Shaping a nanobody interface on a Methylophaga oxidoreductase

The surface this nanobody covers is made of short helices and neighbouring loops, where leucine, tryptophan and proline side chains lie among acidic residues and lysines. It belongs to a Methylophaga oxidoreductase that is probably involved in sulfite reduction.

Target sequence: MNNVISLVNSSQPEISEHDNWHLVDAIENSEAIWPKSMLVIPFKEWLESAEAYATAPKAFWLDNETDVHLVEPWLDKIELIALNFPKFTDGRAYTQAVELRTQLRWRGELRAFGDVLRDQLTHMHRCGFNSFAVREDKDILDAMKGLNGISTRYSGSAIEPEPLFRRRAVI

Starting nanobody sequence: QLQLVESGGGLVQAGGSMRLSCAASGSISGDLVGWHRQAPGKQRELVAAIYGGSTWYDDSVKGRFTISRDNTKNTVYLQMNSLKVEDTAVYYCARLGKGYSPSDVYWGQGTQVTVSS

Structure prediction before any mutation:
């Protein structure tokens, strides 16, 4: 994927110059180009493939209407989940992210894609996103400034996205 | 081995309703169970899934189909309303979300649904 900022391997934002993930609308359209282990496939296709558990793929994306509890059976196998922002004003993917981190306790790479802009990145990080596919028409160096406060916001990192009310539900 | 048996298929008029049943030989209460269909000359496609209290529907069946579970009978149901000719297929149930390998996916034998105009 292009224009990726990552916090997966560091507390400081990094540009992923060699991001290996390829987000696709259908696995059939992409298997001649990339191995299945590099694809981010639609969740419908994940559910339809008996192969998804053993060989690959290792990543899927959700539309903003999908109940994230449906992904629970595979959380120990999945390396990346991508959540769709069809518009920067749509809040449903934020809810999905918070549920994945606080209710399902998933620790893997959670990527925002679609209408992803500089001014949303800090809030996305607070909701549990730790990588960001910034909209392709945006300067990635400028967008990265949206995360300048990450190292100073010790409590509420992407790895521990726990608003106070959700921390009490964990017990 | 877990066995899944589909029933309730048959011939129905367009606009009609039908309920499919998937009876399991053992507990499926902790599993993701899906209803799939395969029309002639087409690939098998997922139309509905259930995991705990969570459900998923393909856009082609949203608002018309309802998946449900009775754990006391180890049975998953597909209520199909407002049936269309395009819904004609063999319907399969499958346990999808139990294991970590393809060998943990179990399929039933299928039940034919035919929607006549």
């Amino acid at each position: 994927m292009n224009n990726v900022i990552s916090l997966v391997n560091s507390s400081q934002p990094e540009i992923s110059e060699h991001d290996n993930w390829h987000l696709v609308d259908a696995i059939e359209n992409s298997e001649a180009i990339w191995p299945k282990s590099m694809l981010v496939i639609p969740f419908k296709e994940w559910l339809e493939s008996a192969e998804a558990y053993a060989t690959a793929p290792k990543a899927f994306w959700l539309d903003n209407e999908t109940d994230v509890h449906l992904v629970e059976p595979w959380l120990d196998k999945i390396e990346l989940i991508a959540l769709n922002f069809p518009k920067f004003t749509d809040g449903r993917a934020y809810t999905q992210a918070v549920e994945l981190r606080t209710q399902l306790r998933w620790r893997g790479e959670l990527r925002a894609f679609g209408d992803v802009l500089r001014d949303q990145l800090t809030h996305m990080h607070r909701c549990g996103f730790n990588s960001f596919a910034v909209r392709e028409d945006k300067d990635i160096l400028d967008a990265m400034k949206g995360l300048n406060g990450i190292s100073t916001r010790y409590s509420g990192s992407a790895i521990e996205p726990e608003p106070l009310f959700r921390r009490r539900a964990v017990i | 081995q877990l066995q899944l048996v589909e029933s309730g298929g048959g011939l129905v008029q367009a606009g009609g309703s039908m309920r499919l049943s998937c009876a399991a030989s053992g507990s499926i209460s902790g599993d993701l169970v899906g209803w799939h269909r395969q029309a002639p000359g087409k690939q098998r496609e997922l139309v509905a899934a259930i995991y705990g209290g969570s459900t998923w529907y393909d856009d082609s069946v949203k608002g018309r189909f309802t998946i449900s579970r009775d754990n006391t009978k180890n049975t998953v149901y597909l209520q199909m309303n407002s049936l269309k000719v395009e819904d004609t297929a063999v319907y399969y149930c499958a346990r999808l979300g139990k294991g970590y390998s393809p060998s943990d996916v179990y399929w039933g034998q299928g039940t034919q649904v035919t929607v006549s105009s």

Residues are numbered sequentially along each chain, not by an antibody scheme. Every structure and outcome here comes from computational prediction, with no laboratory measurement behind it. Each candidate is made from the best design so far, initially the starting nanobody, and compared with it.

The first candidate carries W56→E in CDR2, where the tryptophan lies against target K44, L47 and L70. Predicted binding by this variant trails that of the starting design. The nanobody docks differently, with E56 touching target P35 and hydrogen bonding to S37 and the backbone of K36. A charged carboxylate is probably a poor substitute for a broad ring over two leucines.

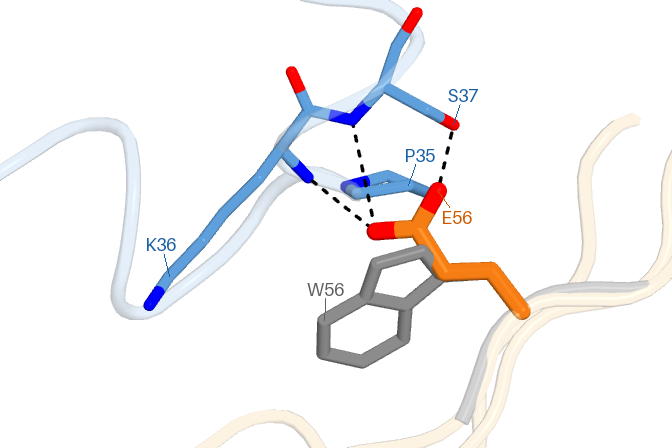
W56→E near target P35, K36 and S37, with the earlier binder laid onto the new pose, the old side chain gray, the new one orange and target residues blue. Each close-up shows one of several predicted models, with close polar atoms joined by dashes; a bond that most other predictions lack is treated as absent in the text.

L32→V + Y51→S changes a CDR1 leucine that touches target L47 and W74, and a CDR2 tyrosine that rests on target E72 and P73 and hydrogen bonds to E72. As a result of the pair, predicted affinity decreases sharply. No reliable binding arrangement emerges. Both side chains shrink, so lost packing is a plausible cause, though their effects cannot be separated.

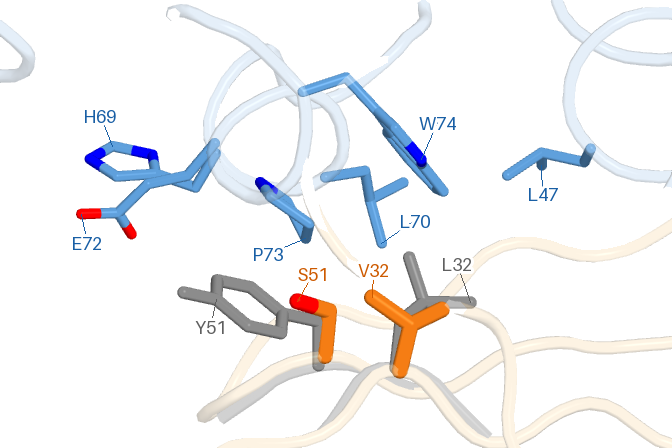
L32→V + Y51→S laid onto the earlier pose, beside target L47, L70, E72, P73 and W74.

D58→Y replaces a CDR2 aspartate that forms a salt bridge with target K44. Judged against the starting design, this variant's modelled hold is looser. The tyrosine lies against target K44 and E48, and binder D59 takes over the salt bridge, but binder L46 loses its backbone hydrogen bond to E48. The new contacts apparently do not repay the disturbance.

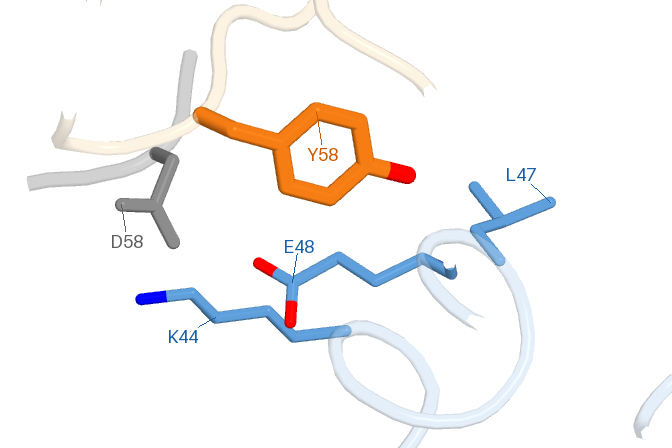
D58→Y with target K44, L47 and E48.

Y51→W puts a larger ring in place of the tyrosine on target E72 and P73. Scored against the target, the variant shows a large loss in predicted affinity. The nanobody can no longer be placed with confidence, which suggests that being aromatic is not enough here and that the ring's shape or hydroxyl matters.

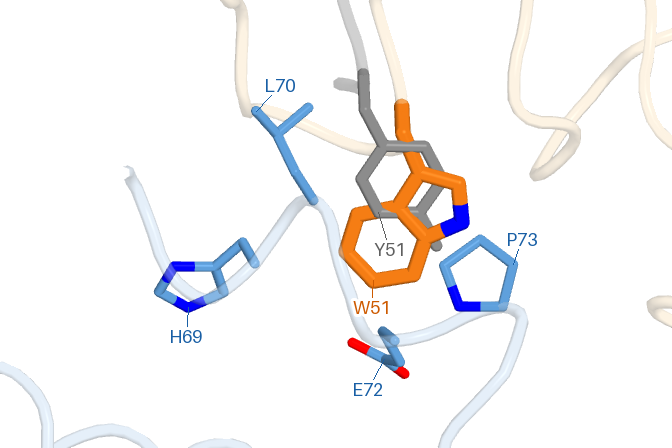
Y51→W with target H69, L70, E72 and P73.

K98→S + Y100→L alters CDR3, where the lysine has no lasting target contact and the tyrosine leans on target K77. Predicted binding far surpasses that of the starting design, and this becomes the best design so far. L100 settles among target W46, A56, P57, W74 and K77, while S98 touches P73 and makes a backbone hydrogen bond to K77. Elsewhere, binder H36 meets target E48 and binder L96 meets L47, although Y51 loses its hydrogen bond, W56 leaves L47, and binder D59 nears the like charge of target E65. Leucine's fit in a largely nonpolar pocket is a likely reason for the gain, but this candidate alone cannot divide the credit.

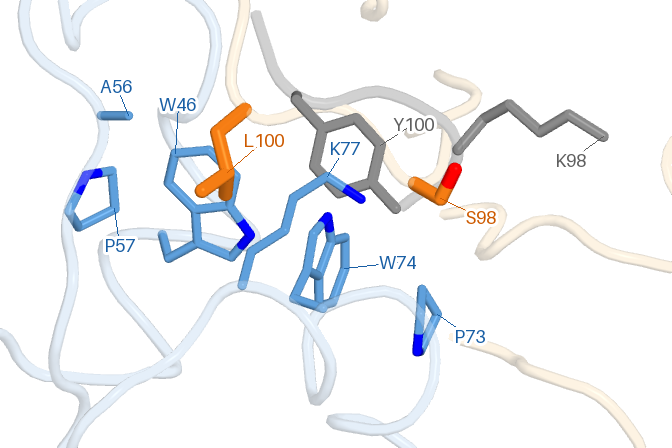
K98→S + Y100→L among target W46, A56, P57, P73, W74 and K77, with the earlier binder laid onto the new pose.

S54→N lengthens a CDR2 serine that hydrogen bonds to target D67 and fits against D67 and L70. With this replacement, computed affinity falls steeply. The prediction finds no convincing complex. Asparagine can also donate hydrogen bonds, so the difficulty may lie in its greater size and different geometry.

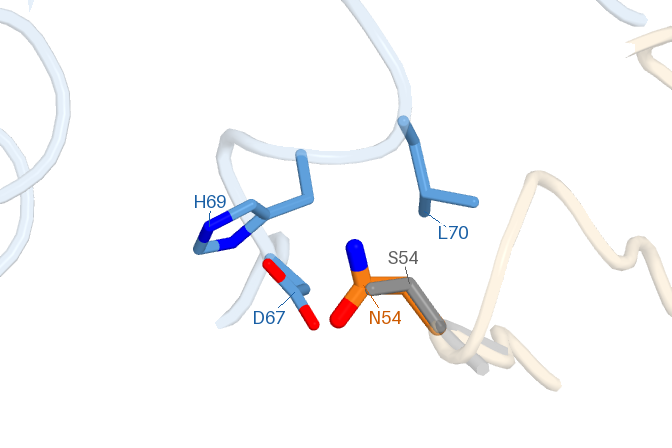
S54→N laid onto the earlier pose, beside target D67, H69 and L70.

W56→Q + G99→W exchanges the tryptophan on target K44 and a CDR3 glycine whose backbone hydrogen bonds to target W74. Compared with the best design so far, the variant's predicted grip is looser. Q56 now touches target L70, and W99 leans on K77 without the glycine's hydrogen bond. Losing that bond, the ring at 56, or both could account for the decline.

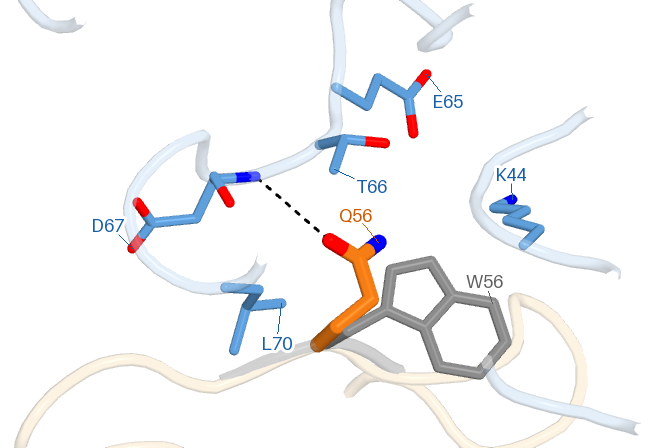
W56→Q with target K44, E65, D67 and L70.

Y51→S + G99→L replaces the tyrosine, now lying across target L70, E72 and P73, and the glycine bonded to target W74. The computed result is a large loss in affinity. The nanobody moves to another site, where S51 hydrogen bonds to target H22 and the backbone of N20, and L99 touches E136. Removing the ring, crowding the CDR3 loop, or both may make the original site unfavorable.

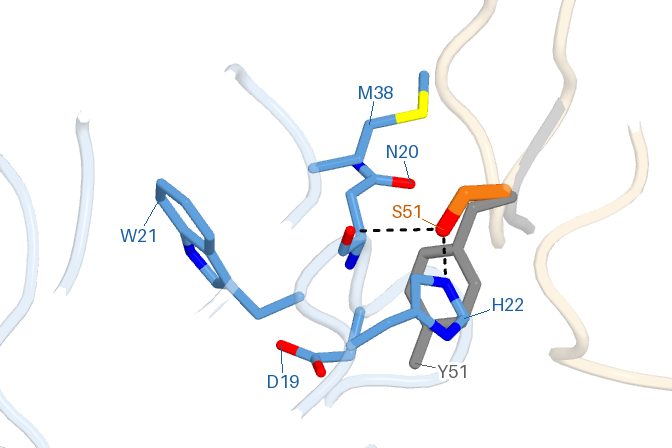
Y51→S near target N20, H22 and M38, with the earlier binder laid onto the new pose.

Y51→F + P102→L takes the hydroxyl from that same tyrosine and replaces a CDR3 proline resting on target E51 and Y53. Expected binding falls far behind that of the best design so far. With no dependable pose, contacts cannot explain the result. Proline may help hold the loop in shape, but a role for the hydroxyl is also possible.

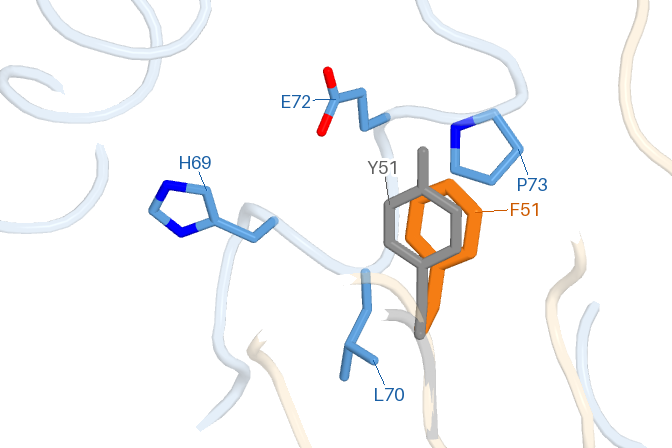
Y51→F laid onto the earlier pose, beside target H69, L70, E72 and P73.

S98→D + G99→A changes neighbours that make backbone hydrogen bonds to target K77 and W74, respectively. As a result, predicted affinity decreases. D98 still touches target P73 but loses the bond to K77, while A99 rests on W74 and bonds to the backbone of P73. Binder E45 gains a salt bridge to target K44, but binder R44 loses one to E51, and binder L32 and H36 part from L70 and E48. A small change in the loop seems to unsettle contacts well beyond it.

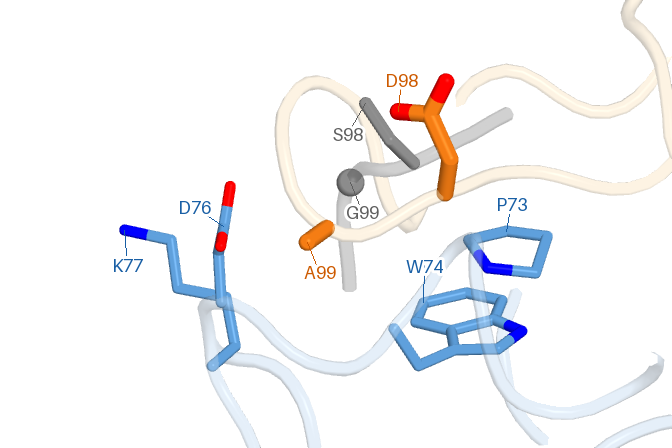
S98→D + G99→A with target P73, W74, D76 and K77.

T55→L + L100→Y replaces a CDR2 threonine that only grazes target L70, along with the leucine in the pocket by target W46 and W74. Against the best design so far, the modelled hold is much looser. Y100 touches the same residues as the leucine and binder Y51 regains its bond to target E72, but S98 loses its bond to K77 and binder V105 leaves A50. The bulkier ring may displace CDR3, although L55 could also contribute.

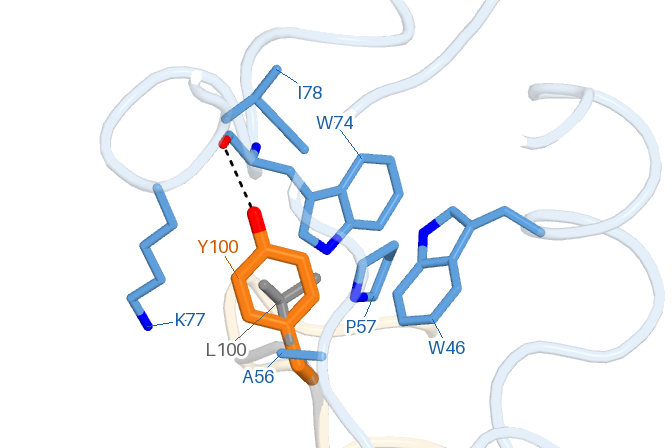
L100→Y among target W46, A56, P57, W74, K77 and I78.

Y51→F + G99→F places phenylalanine at both the tyrosine on target L70, E72 and P73 and the glycine bonded to target W74. This variant registers a large loss in computed affinity. Its position on the target is uncertain. Glycine permits backbone shapes that other residues resist, which may matter at 99, but the missing hydroxyl again cannot be ruled out.

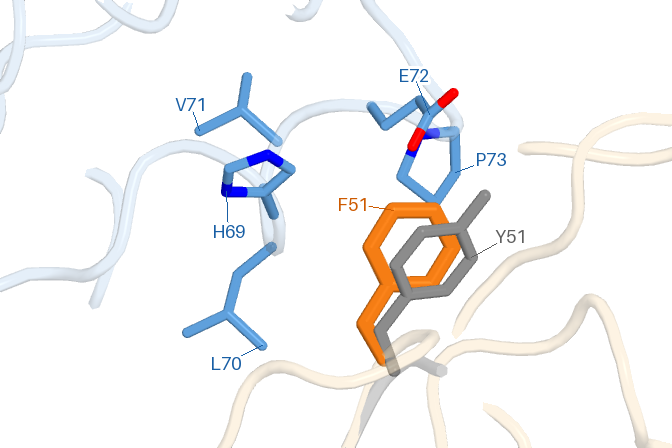
Y51→F laid onto the earlier pose, beside target H69, L70, V71, E72 and P73.

L96→Y enlarges a CDR3 leucine that touches target L47, A50 and W74. Predicted binding surpasses that of the best design so far, and Y96 is carried forward with S98 and L100. The tyrosine lies against target W46, L47 and W74 and hydrogen bonds to the backbone of L47. Binder R44 gains a bond to the backbone of target E48, while V105 loses contact with A50 and E51. Tyrosine probably suits this spot because it covers nonpolar surface while offering the backbone a polar partner.

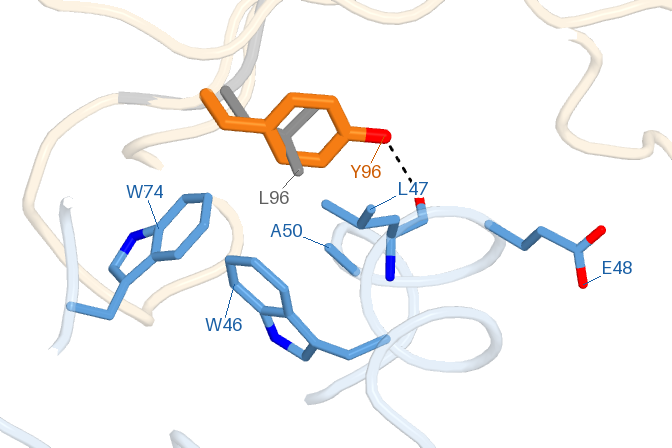
L96→Y with target W46, L47, E48, A50 and W74.

L32→A trims the CDR1 leucine, which now spans target L47, L70 and W74. Expected affinity decreases as a result. Alanine reaches only W74, and binder Y51 loses contact with target H69. The methyl group appears too short to cover this nonpolar patch.

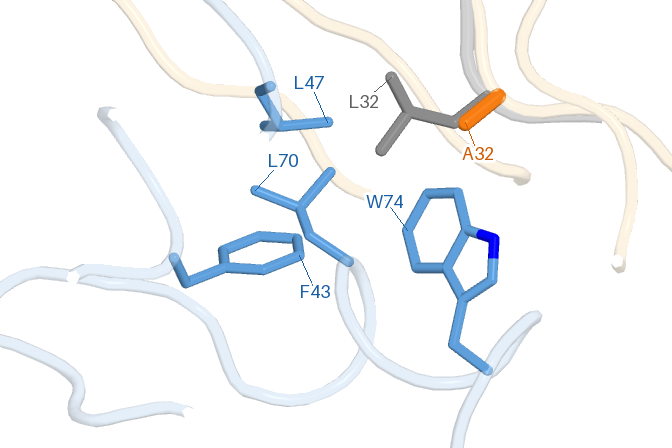
L32→A with target F43, L47, L70 and W74.

L32→H puts a polar ring in place of the same leucine on target L47, L70 and W74. Judged against the best design so far, the predicted hold is far looser. No well-defined complex is found. Burying histidine's nitrogens without partners may cost more than leaving the gap that alanine does.

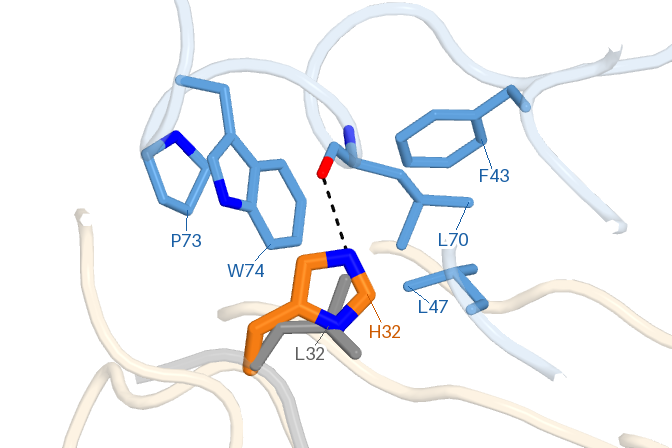
L32→H laid onto the earlier pose, beside target F43, L47, L70, P73 and W74.

T55→L + Y96→V changes the threonine at the edge of target L70 and the tyrosine against target W46, L47 and W74. The prediction is a large loss in affinity. The model cannot settle on a placement. Valine has neither tyrosine's reach nor its hydroxyl, a plausible cause, but T55→L is also present in an earlier large loss and may share the blame.

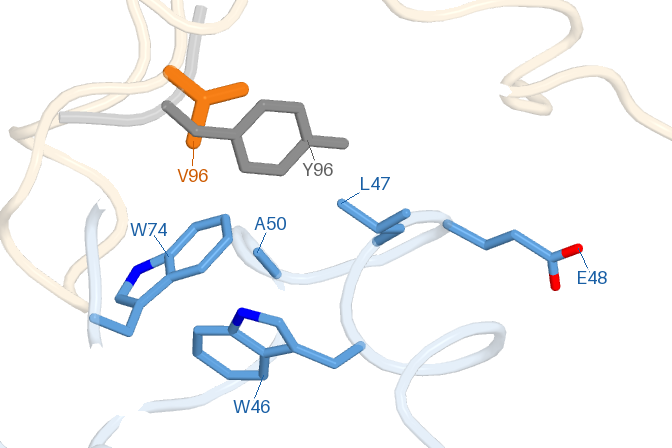
Y96→V laid onto the earlier pose, beside target W46, L47, E48, A50 and W74.

S98→K restores lysine where the serine makes a backbone hydrogen bond to target K77. Predicted binding resembles that of the best design so far, which keeps its serine. Lysine makes the same bond, as a main-chain contact allows. This suggests that Y100→L supplies most of the gain from K98→S + Y100→L, though the comparison here is made with Y96 present.

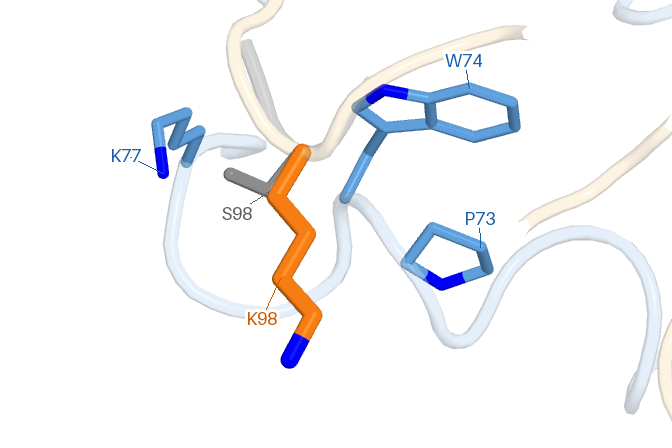
S98→K with target P73, W74 and K77.

P102→K replaces the proline against target E51 and Y53. As a result, computed affinity drops sharply. The pose shifts, and K102 touches target D67 and forms a salt bridge with target E99. Binder R44 loses its bonds to E48 and E51, and L100 leaves W46. Together with the candidate containing P102→L, this is consistent with proline bracing CDR3, a role that a new charge pair does not make up for.

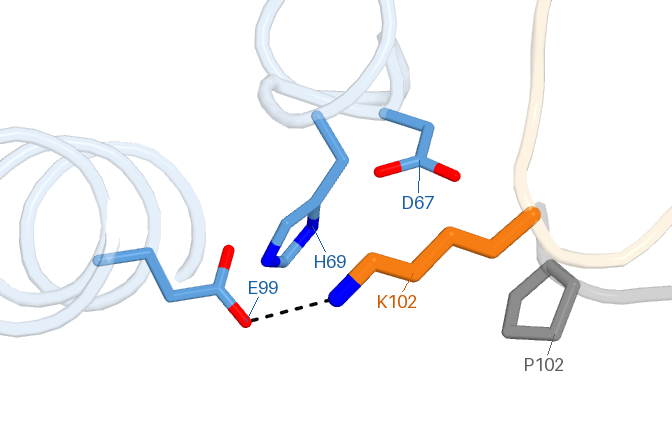
P102→K near target D67, H69 and E99, with the earlier binder laid onto the new pose.

The best design overall carries L96→Y + K98→S + Y100→L. It is predicted to bind far better than the starting nanobody, and its interface is modelled with confidence.

Final nanobody sequence: QLQLVESGGGLVQAGGSMRLSCAASGSISGDLVGWHRQAPGKQRELVAAIYGGSTWYDDSVKGRFTISRDNTKNTVYLQMNSLKVEDTAVYYCARYGSGLSPSDVYWGQGTQVTVSS

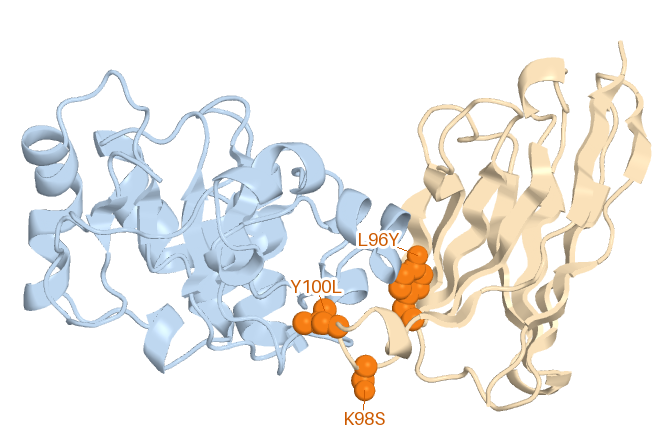
The whole final complex, with the target pale blue, the binder pale orange and the side chains from L96→Y + K98→S + Y100→L as orange spheres.

The predictions favor a binder that closely covers the nonpolar surface around target W46, L47, L70 and W74. On the nanobody, that means leucine at 32, leucine in the pocket at 100, and tyrosine at 96 to combine packing with a hydrogen bond to the target backbone. Around this core they favor tyrosine at 51, a small hydrogen-bonding serine at 54 and tryptophan at 56. At the rim, binder R44, D58 and K62 pair with the opposite charges of target E51, K44 and E65. CDR3 fares best with proline at 102 and glycine at 99, though the glycine is only ever replaced alongside another residue, while position 98 accepts serine or lysine.

The changes to avoid, according to these predictions, are a small or polar residue at 32, tryptophan at 51, a longer side chain at 54, an acid at 56, loss of the aspartate at 58, and replacements likely to disturb the CDR3 backbone where it meets target W74 and K77.